# Mutating an antibody Fv against a DUF4351 protein

The target was the DUF4351 domain-containing protein from Leptolyngbya sp. NIES-2104.

Target sequence: MLGLDFNQEPRAIREAKEEGREEGREVEAIAFVTRLLDRRLGQELSESLRSRLSTLPLPLLEDLGEALLDFTTVSDLEQWLAEHS

Starting Fv, numbered sequentially along each chain: VH: EVQLVQSGAEVKKPGESLKISCKGSGYSSTTSPNGWVRQMPGKGLEWMGFIKLALLDTNYAPSFQGQVTISADKSISTAYLQWSSLKASDTAMYYCARRVKFTKGKIKYSWGQGTLVTVSS VL: DIQMTQSPSSLSASVGDRVTITCRASQSVEILLAWYQQKPGKAPKLLIYAASNLLSGVPSRFSGSGSGTDFTLTISSLQPEDFATYYCQQLLIGPFTFGQGTKVEIK

Predicted starting complex, target first:
């Protein structure tokens, strides 16, 4: 679901861009997963939950993107986060 | 592999009750929803609702809320769809479906073979 | 509820034709859109999930595209076994509604 990849520039340029792109991918992934959760759960997430999501590394954000398909309440998200801290 | 086996076809009269089943095998996750889909003769697919087997919590499409009961027995990995009083308009094929987790980025739904319910006088 | 509208409702095509089916959501479903094939008397078969991901074992002539509200299923060169009814389904917000279906028939 969250599999953006950049790998088509000359090596020297690609290496410099990849550091910036990894940070951009994390920012984009957080924004995307947060948007899906807001829509899925029918409410904006609390600041505490948003802050918690912003600390997740990309692999966990990808896992969360799959897991949220089973969520029906905010409690489902809270439980998932507790299990993956 | 994941397999969903539904109970056999039913022929009923209006006013009778009915409970049909969907038994799963090959699953390892109790959190995956078991969903129900109606298809009236010659018509399209209609999402009815689902039940999560872990806590048996349900969610219904608004048009089916109060019209059917979705339940489950997680000890035998079986979900149920139930009517207390059938109507002729309940004549349809009923499918169950369950999502199976795969490696990242892949989702698969497993579907039962369908249960034909015929309600006529 | 999110309404899913498919176009066309039916079409007639010949083997070898390129077939395009569209699905429009009444509000954004992001990429959480699936495409199914159904033949008479059979359960639906998943073809594409997350708008564009082809399920393993599905022929490469099938492809999906789109995001937000507008989605397309394309069959690049129609084969005899592709005559069926096709459905889209959104999977973002319950109830997880289907489109009304598109019947693809032999011309």
């Amino acid at each position: 679901m969250l599999g953006l990849d950049f790998n088509q520039e000359p090596r020297a340029i690609r290496e410099a861009k990849e550091e910036g792109r990894e940070e951009g991918r994390e920012v984009e992934a957080i924004a995307f997963v947060t948007r899906l959760l807001d829509r899925r759960l029918g409410q904006e997430l609390s600041e505490s939950l948003r802050s918690r999501l912003s600390t997740l590394p990309l692999p966990l954000l990808e896992d969360l993107g799959e897991a949220l398909l089973d969520f029906t309440t905010v409690s489902d998200l809270e439980q998932w986060l507790a299990e993956h801290s | 592999e994941v397999q969903l086996v539904q109970s056999g076809a039913e022929v009923k009269k209006p006013g009778e009750s009915l409970k049909i089943s969907c038994k799963g095998s090959g699953y390892s996750s109790t959190t995956s929803p078991n969903g129900w889909v109606r298809q009236m003769p010659g018509k399209g697919l209609e999402w009815m609702g689902f039940i999560k087997l872990a806590l048996l919590d349900t969610n219904y499409a608004p048009s089916f809320q109060g019209q059917v009961t979705i339940s489950a027995d997680k000890s035998i990995s079986t979900a149920y769809l139930q009517w207390s009083s059938l109507k002729a308009s309940d004549t349809a094929m009923y499918y169950c479906a369950r999502r199976v987790k795969f490696t990242k980025g892949k989702i698969k739904y497993s579907w039962g073979q369908g249960t034909l319910v015929t309600v006529s006088s | 509820d999110i309404q899913m509208t498919q176009s066309p409702s039916s079409l007639s095509a010949s083997v070898g034709d390129r077939v395009t089916i569209t699905c429009r959501a009444s509000q954004s479903v992001e990429i959480l859109l699936a495409w199914y094939q159904q033949k008479p008397g059979k359960a639906p078969k998943l073809l594409i999930y997350a708008a564009s991901n082809l399920l393993s074992g599905v022929p490469s002539r099938f492809s999906g595209s789109g995001s937000g509200t507008d989605f397309t299923l394309t069959i690049s060169s129609l084969q005899p076994e592709d005559f069926a009814t096709y459905y889209c389904q959104q999977l973002l917000i319950g109830p997880f509604t289907f489109g009304q279906g598109t019947k693809v028939e032999i011309k």

All structures and binding outcomes described here were computed predictions, not measurements.

## Variant 1

Heavy-chain G105A with light-chain F96L ranked about level with the starting design, which was retained. Ala105 lost the glycine's faint contact with target Glu66, and Leu96 only grazed target Arg40, where phenylalanine had packed. A new salt bridge from heavy-chain Lys101 to target Glu66 may have offset these losses.

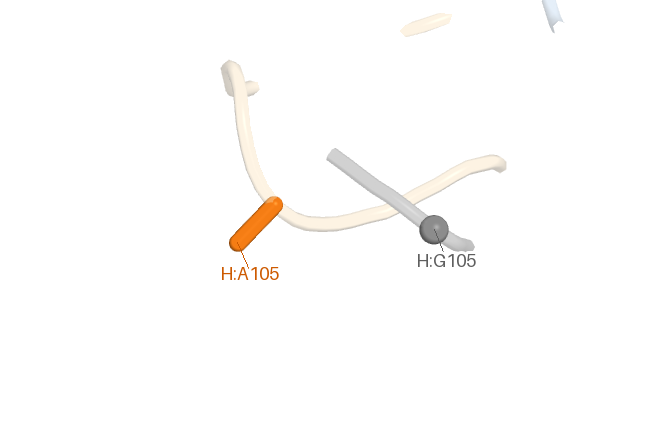
Heavy-chain G105A, with no target residue near enough to draw; close-ups show old side chains in gray, new ones in orange and target residues in blue. Here and below, any dashes link polar atoms that lie close in one sampled model; the text goes by what most predictions agree on, which may be fewer bonds.

## Variant 2

Heavy-chain R99G/G105D with light-chain F96Y ranked far worse and could not be placed reliably. Arg99 had packed against target Leu69 and formed a salt bridge with target Asp70. Removing that charge while adding an acid near target Glu66 probably suited this acidic patch poorly, though no mutation was isolated.

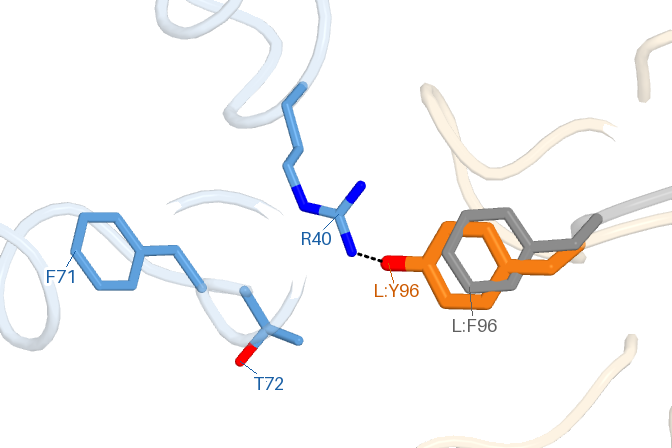
Light-chain F96Y beside target Arg40, Phe71 and Thr72.

## Variant 3

With heavy-chain K52R and light-chain E30D, predicted affinity decreased and the pose became uncertain. Lys52 had bonded to target Asp76 and the Asp70 backbone, while Glu30 had paired with target Arg35. Both mutations preserved charge, suggesting that length or shape mattered at one or both sites.

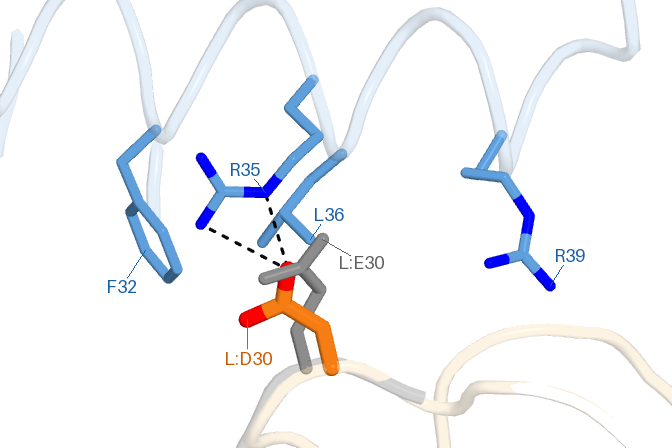
Light-chain E30D with target Phe32, Arg35, Leu36 and Arg39.

## Variant 4

Heavy-chain F102L with light-chain L92F came out far behind in the prediction, without a dependable pose. Phe102 had made no consistent contact, whereas Leu92 had rested against target Leu36 and Arg39. An aromatic ring may have fitted that space poorly.

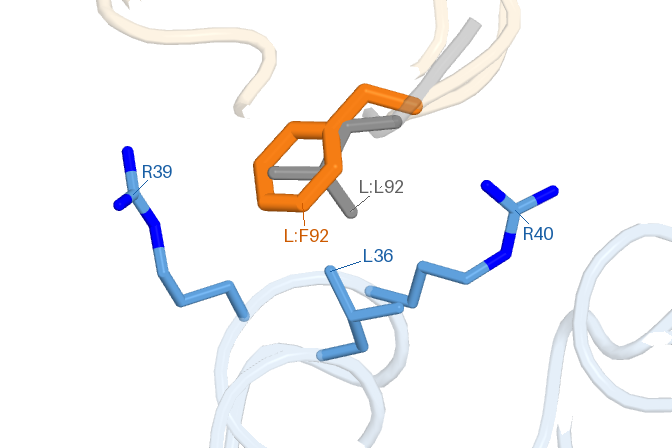
Light-chain L92F among target Leu36, Arg39 and Arg40.

## Variant 5

Heavy-chain R99Y/G105N plus light-chain I93W was predicted to weaken binding greatly. Tyrosine could not reproduce Arg99's salt bridge to target Asp70, and tryptophan added bulk where Ile93 had met target Arg39. Without a trustworthy pose, either explanation remained tentative.

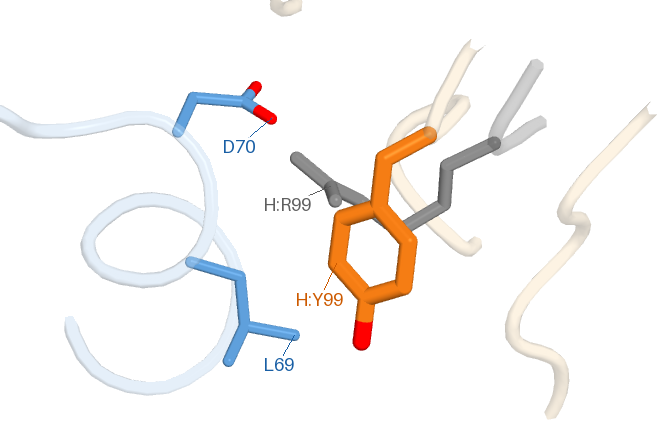
Heavy-chain R99Y near target Leu69 and Asp70.

## Variant 6

Heavy-chain F102R/I107Y ranked far better and became the best design so far. Ile107 had only brushed target Leu69, but Tyr107 packed against target Glu66, which also gained a salt bridge from heavy-chain Arg99. The broad ring may have helped seat CDR-H3 on this helix. Position 102 made no stable contact before or after, although arginine could have complemented the acidic surface from a distance. The two contributions were not separated.

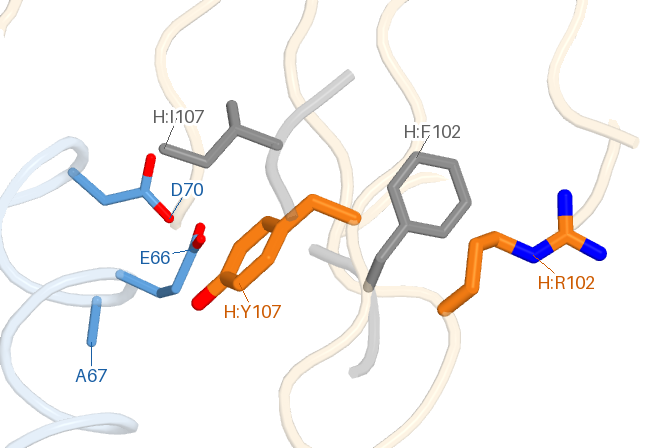
Heavy-chain F102R/I107Y with target Glu66, Ala67 and Asp70.

## Variant 7

Adding heavy-chain K106T and light-chain G94L gave a variant that ranked worse than the best design so far. Leu94 gained packing against target Thr72, and the light-chain Leu92 backbone gained a hydrogen bond to target Arg40. Position 106 remained without a lasting contact. These contacts did not explain the decline; losing positive charge or glycine's flexibility might have.

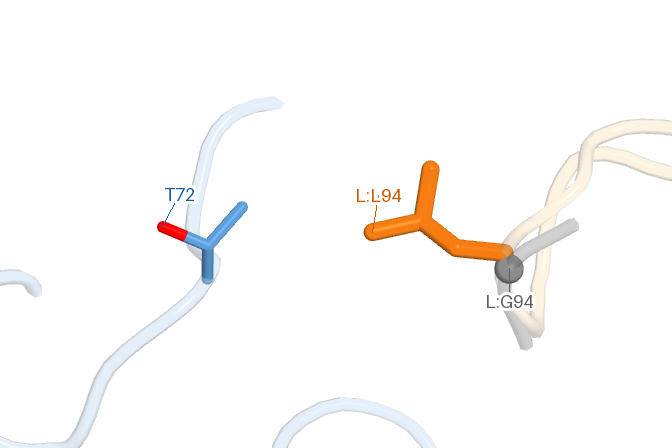
Light-chain G94L next to target Thr72.

## Variant 8

Heavy-chain R99L with light-chain E30V sharply decreased predicted affinity and left the pose unresolved. Arg99 had formed salt bridges with target Glu66 and Asp70, and Glu30 with target Arg35. Hydrophobic replacements could make none of these, a likely reason for the drop.

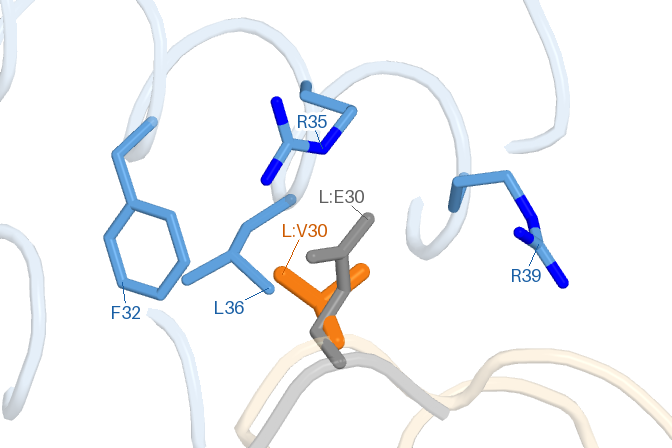
Light-chain E30V near target Phe32, Arg35, Leu36 and Arg39.

## Variant 9

Heavy-chain N34I/K106T with light-chain G94L was inferior by the score. As in variant 7, Leu94 reached target Thr72 and the light-chain Leu92 backbone bonded to target Arg40. The extra mutation, N34I, brought no persistent contact and did not rescue the other two.

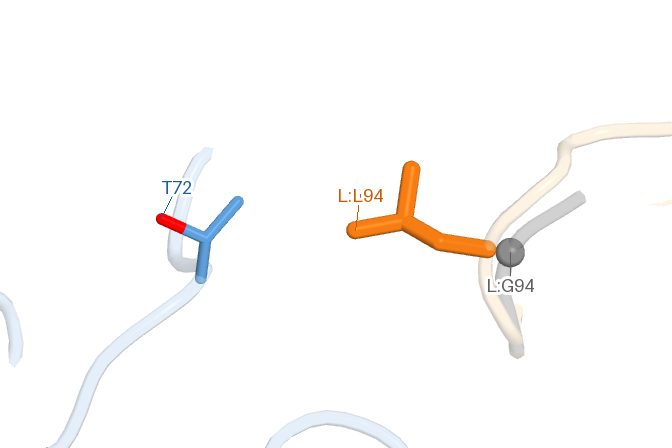
Light-chain G94L alongside target Thr72.

## Variant 10

Heavy-chain F50W/R99Y with light-chain L91R ranked far worse, and its placement was unreliable. Phe50 had lain against target Thr72, and the Leu91 backbone had hydrogen-bonded to target Arg40. Plausible costs included crowding at position 50, losing Arg99's salt bridges and placing a positive charge near target Arg40.

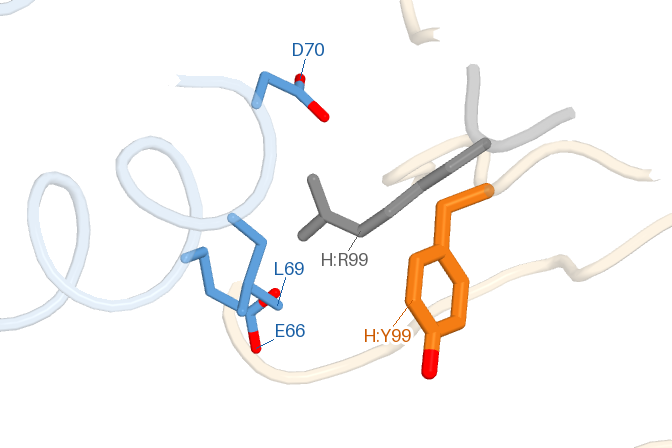
Heavy-chain R99Y overlaid on the earlier pose, with target Glu66, Leu69 and Asp70.

## Variant 11

Heavy-chain K104G with light-chain E30D came out far behind in the prediction. Gly104 lost the lysine's marginal contact with target Asp63. Asp30 kept the salt bridge to target Arg35 and the packing on target Leu36, but no longer packed against that arginine. Such small contact changes hardly explained so large a drop, though shorter reach at position 30 or a less positive, more flexible CDR-H3 may have contributed.

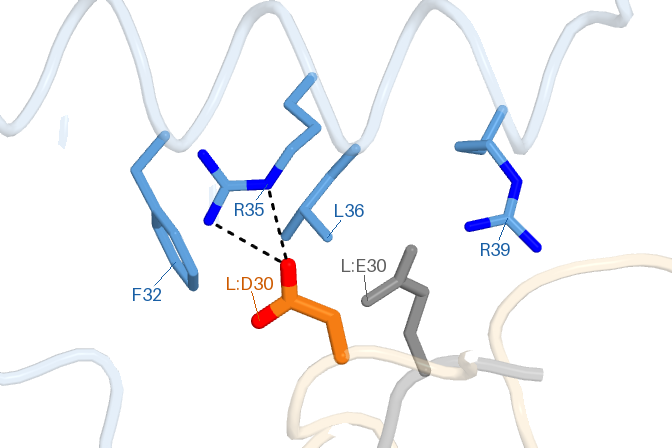
Light-chain E30D beside target Phe32, Arg35, Leu36 and Arg39.

## Variant 12

Heavy-chain F50L with light-chain S28T/Y49K was predicted to strengthen binding and became the best design so far. Framework Tyr49 had only skimmed target Glu66, whereas Lys49 formed a salt bridge with it. Thr28 preserved the backbone hydrogen bond to target Arg39, and Leu50 gave up most of the packing on target Thr72. The new charge pair was a plausible source of the gain, but Y49K was not tested alone.

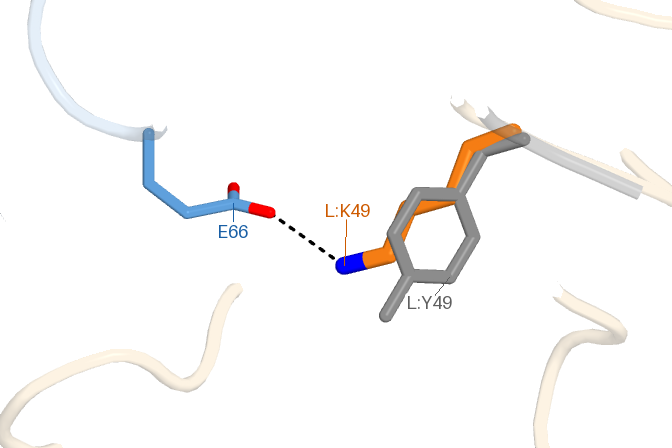
Light-chain Y49K with target Glu66.

## Variant 13

Heavy-chain S32P with light-chain L92Y/I93A ranked far worse than variant 12 and had no reliable pose. Ser32 had hydrogen-bonded to target Asp70, while Leu92 and Ile93 together had covered target Leu36 and Arg39. Proline's inability to donate a hydrogen bond, or the reshaping of that aliphatic pair, could have been responsible.

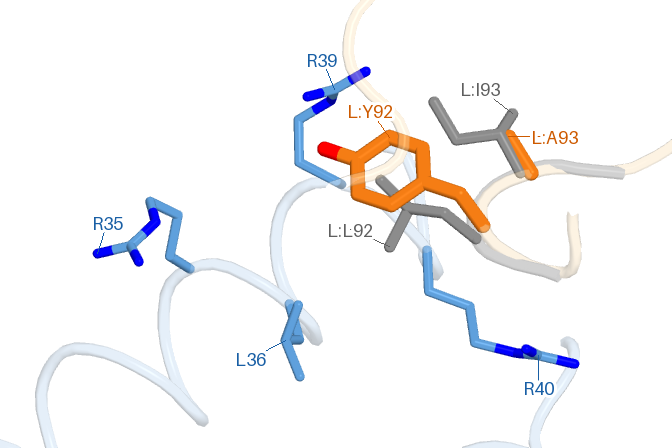
Light-chain L92Y/I93A overlaid on the earlier pose, with target Arg35, Leu36, Arg39 and Arg40.

## Variant 14

With heavy-chain R99Y and light-chain L92V/I93Y, predicted affinity decreased steeply. The new contacts could not be read with confidence. The mutations probably disturbed two regions at once, removing the charge facing target Glu66 and Asp70 and altering the packing on target Leu36 and Arg39.

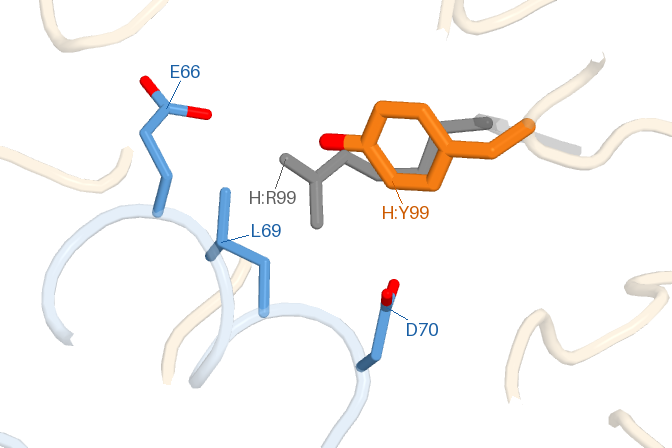
Heavy-chain R99Y superimposed on the earlier pose, near target Glu66, Leu69 and Asp70.

## Variant 15

Heavy-chain S32G/R99K was far inferior by the score, with an uncertain pose. Lysine kept the charge but lacked arginine's branched guanidinium group, which may have been needed to engage target Glu66 and Asp70 together. Replacing Ser32, another partner of target Asp70, could also have contributed.

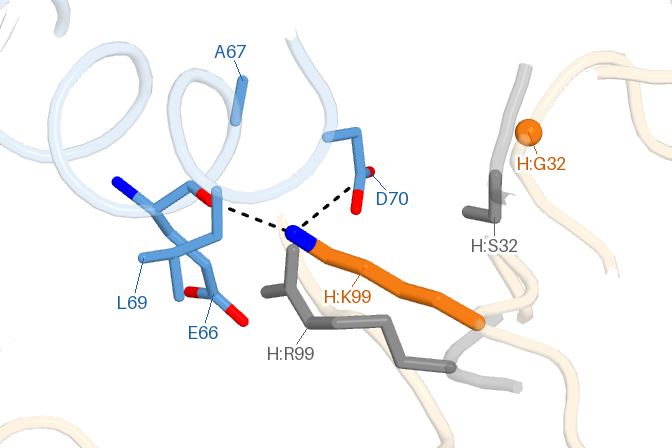
Heavy-chain S32G/R99K with target Glu66, Ala67, Leu69 and Asp70.

## Variant 16

Heavy-chain G105Q/Y109S ranked worse. Gly105 had lightly touched target Asp63 and Glu66, and Gln105 packed against the former. Ser109 lost the tyrosine's slight contact with target Glu66, while light-chain Leu32 gained packing on target Leu36. The contacts offered no clear explanation; either mutation may have changed the loop's preferred shape.

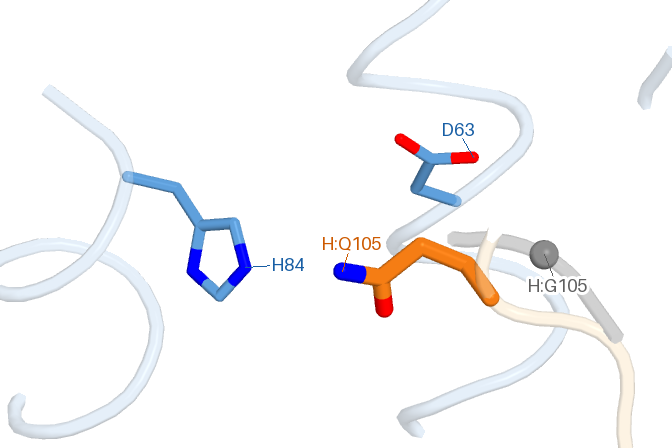
Heavy-chain G105Q near target Asp63 and His84.

## Variant 17

Heavy-chain G105K with light-chain L91S/F96W came out behind in the prediction. Lys105 gained a salt bridge to target Asp63, and Ser91 and Trp96 preserved the backbone bond and packing with target Arg40. However, hydrogen bonds from heavy-chain Ser32 to target Asp70 and from light-chain Gln27 to target Arg39 disappeared, perhaps outweighing the gain.

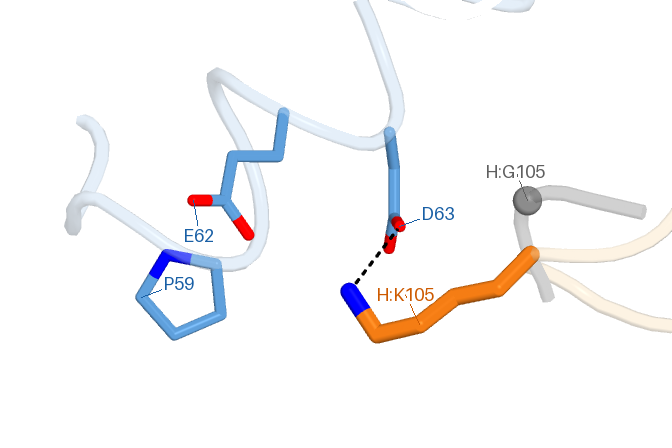
Heavy-chain G105K beside target Pro59, Glu62 and Asp63.

## What the predictions favored

Variant 12 was the best overall, carrying heavy-chain F50L/F102R/I107Y and light-chain S28T/Y49K. It ranked far better than the start, with moderate confidence in its predicted interface.

Final sequence: VH: EVQLVQSGAEVKKPGESLKISCKGSGYSSTTSPNGWVRQMPGKGLEWMGLIKLALLDTNYAPSFQGQVTISADKSISTAYLQWSSLKASDTAMYYCARRVKRTKGKYKYSWGQGTLVTVSS VL: DIQMTQSPSSLSASVGDRVTITCRASQTVEILLAWYQQKPGKAPKLLIKAASNLLSGVPSRFSGSGSGTDFTLTISSLQPEDFATYYCQQLLIGPFTFGQGTKVEIK

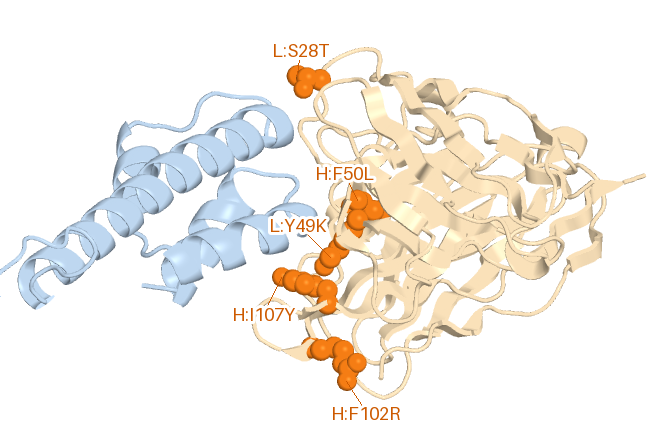
The final complex, with the target in pale blue, the binder in pale orange and side chains differing from the start as orange spheres.

Against the target's acidic residues, the predictions favored well-placed positive charges: heavy-chain Arg99 at target Glu66 and Asp70, heavy-chain Lys52 at target Asp76, and light-chain Lys49 at target Glu66. Heavy-chain Tyr107 added aromatic packing on target Glu66, heavy-chain Lys104 lay against target Asp63, and the small heavy-chain Ser32 and Pro33 met target Asp70.

Along the target helix from Phe32 to Arg40, they favored light-chain Glu30 opposite target Arg35, hydrophobic packing from light-chain Ile31, Leu92, Ile93 and Phe96, and hydrogen bonds from light-chain Gln27 and the backbones of Thr28 and Leu91.

The clearest changes to avoid were replacements of heavy-chain Arg99 or light-chain Leu92, which always accompanied a far worse ranking. Variants altering light-chain Glu30 also fell behind, even with aspartate, although all of these mutations came in combinations. Extra contacts from larger residues at heavy-chain Gly105 or light-chain Gly94 were not enough to increase predicted affinity.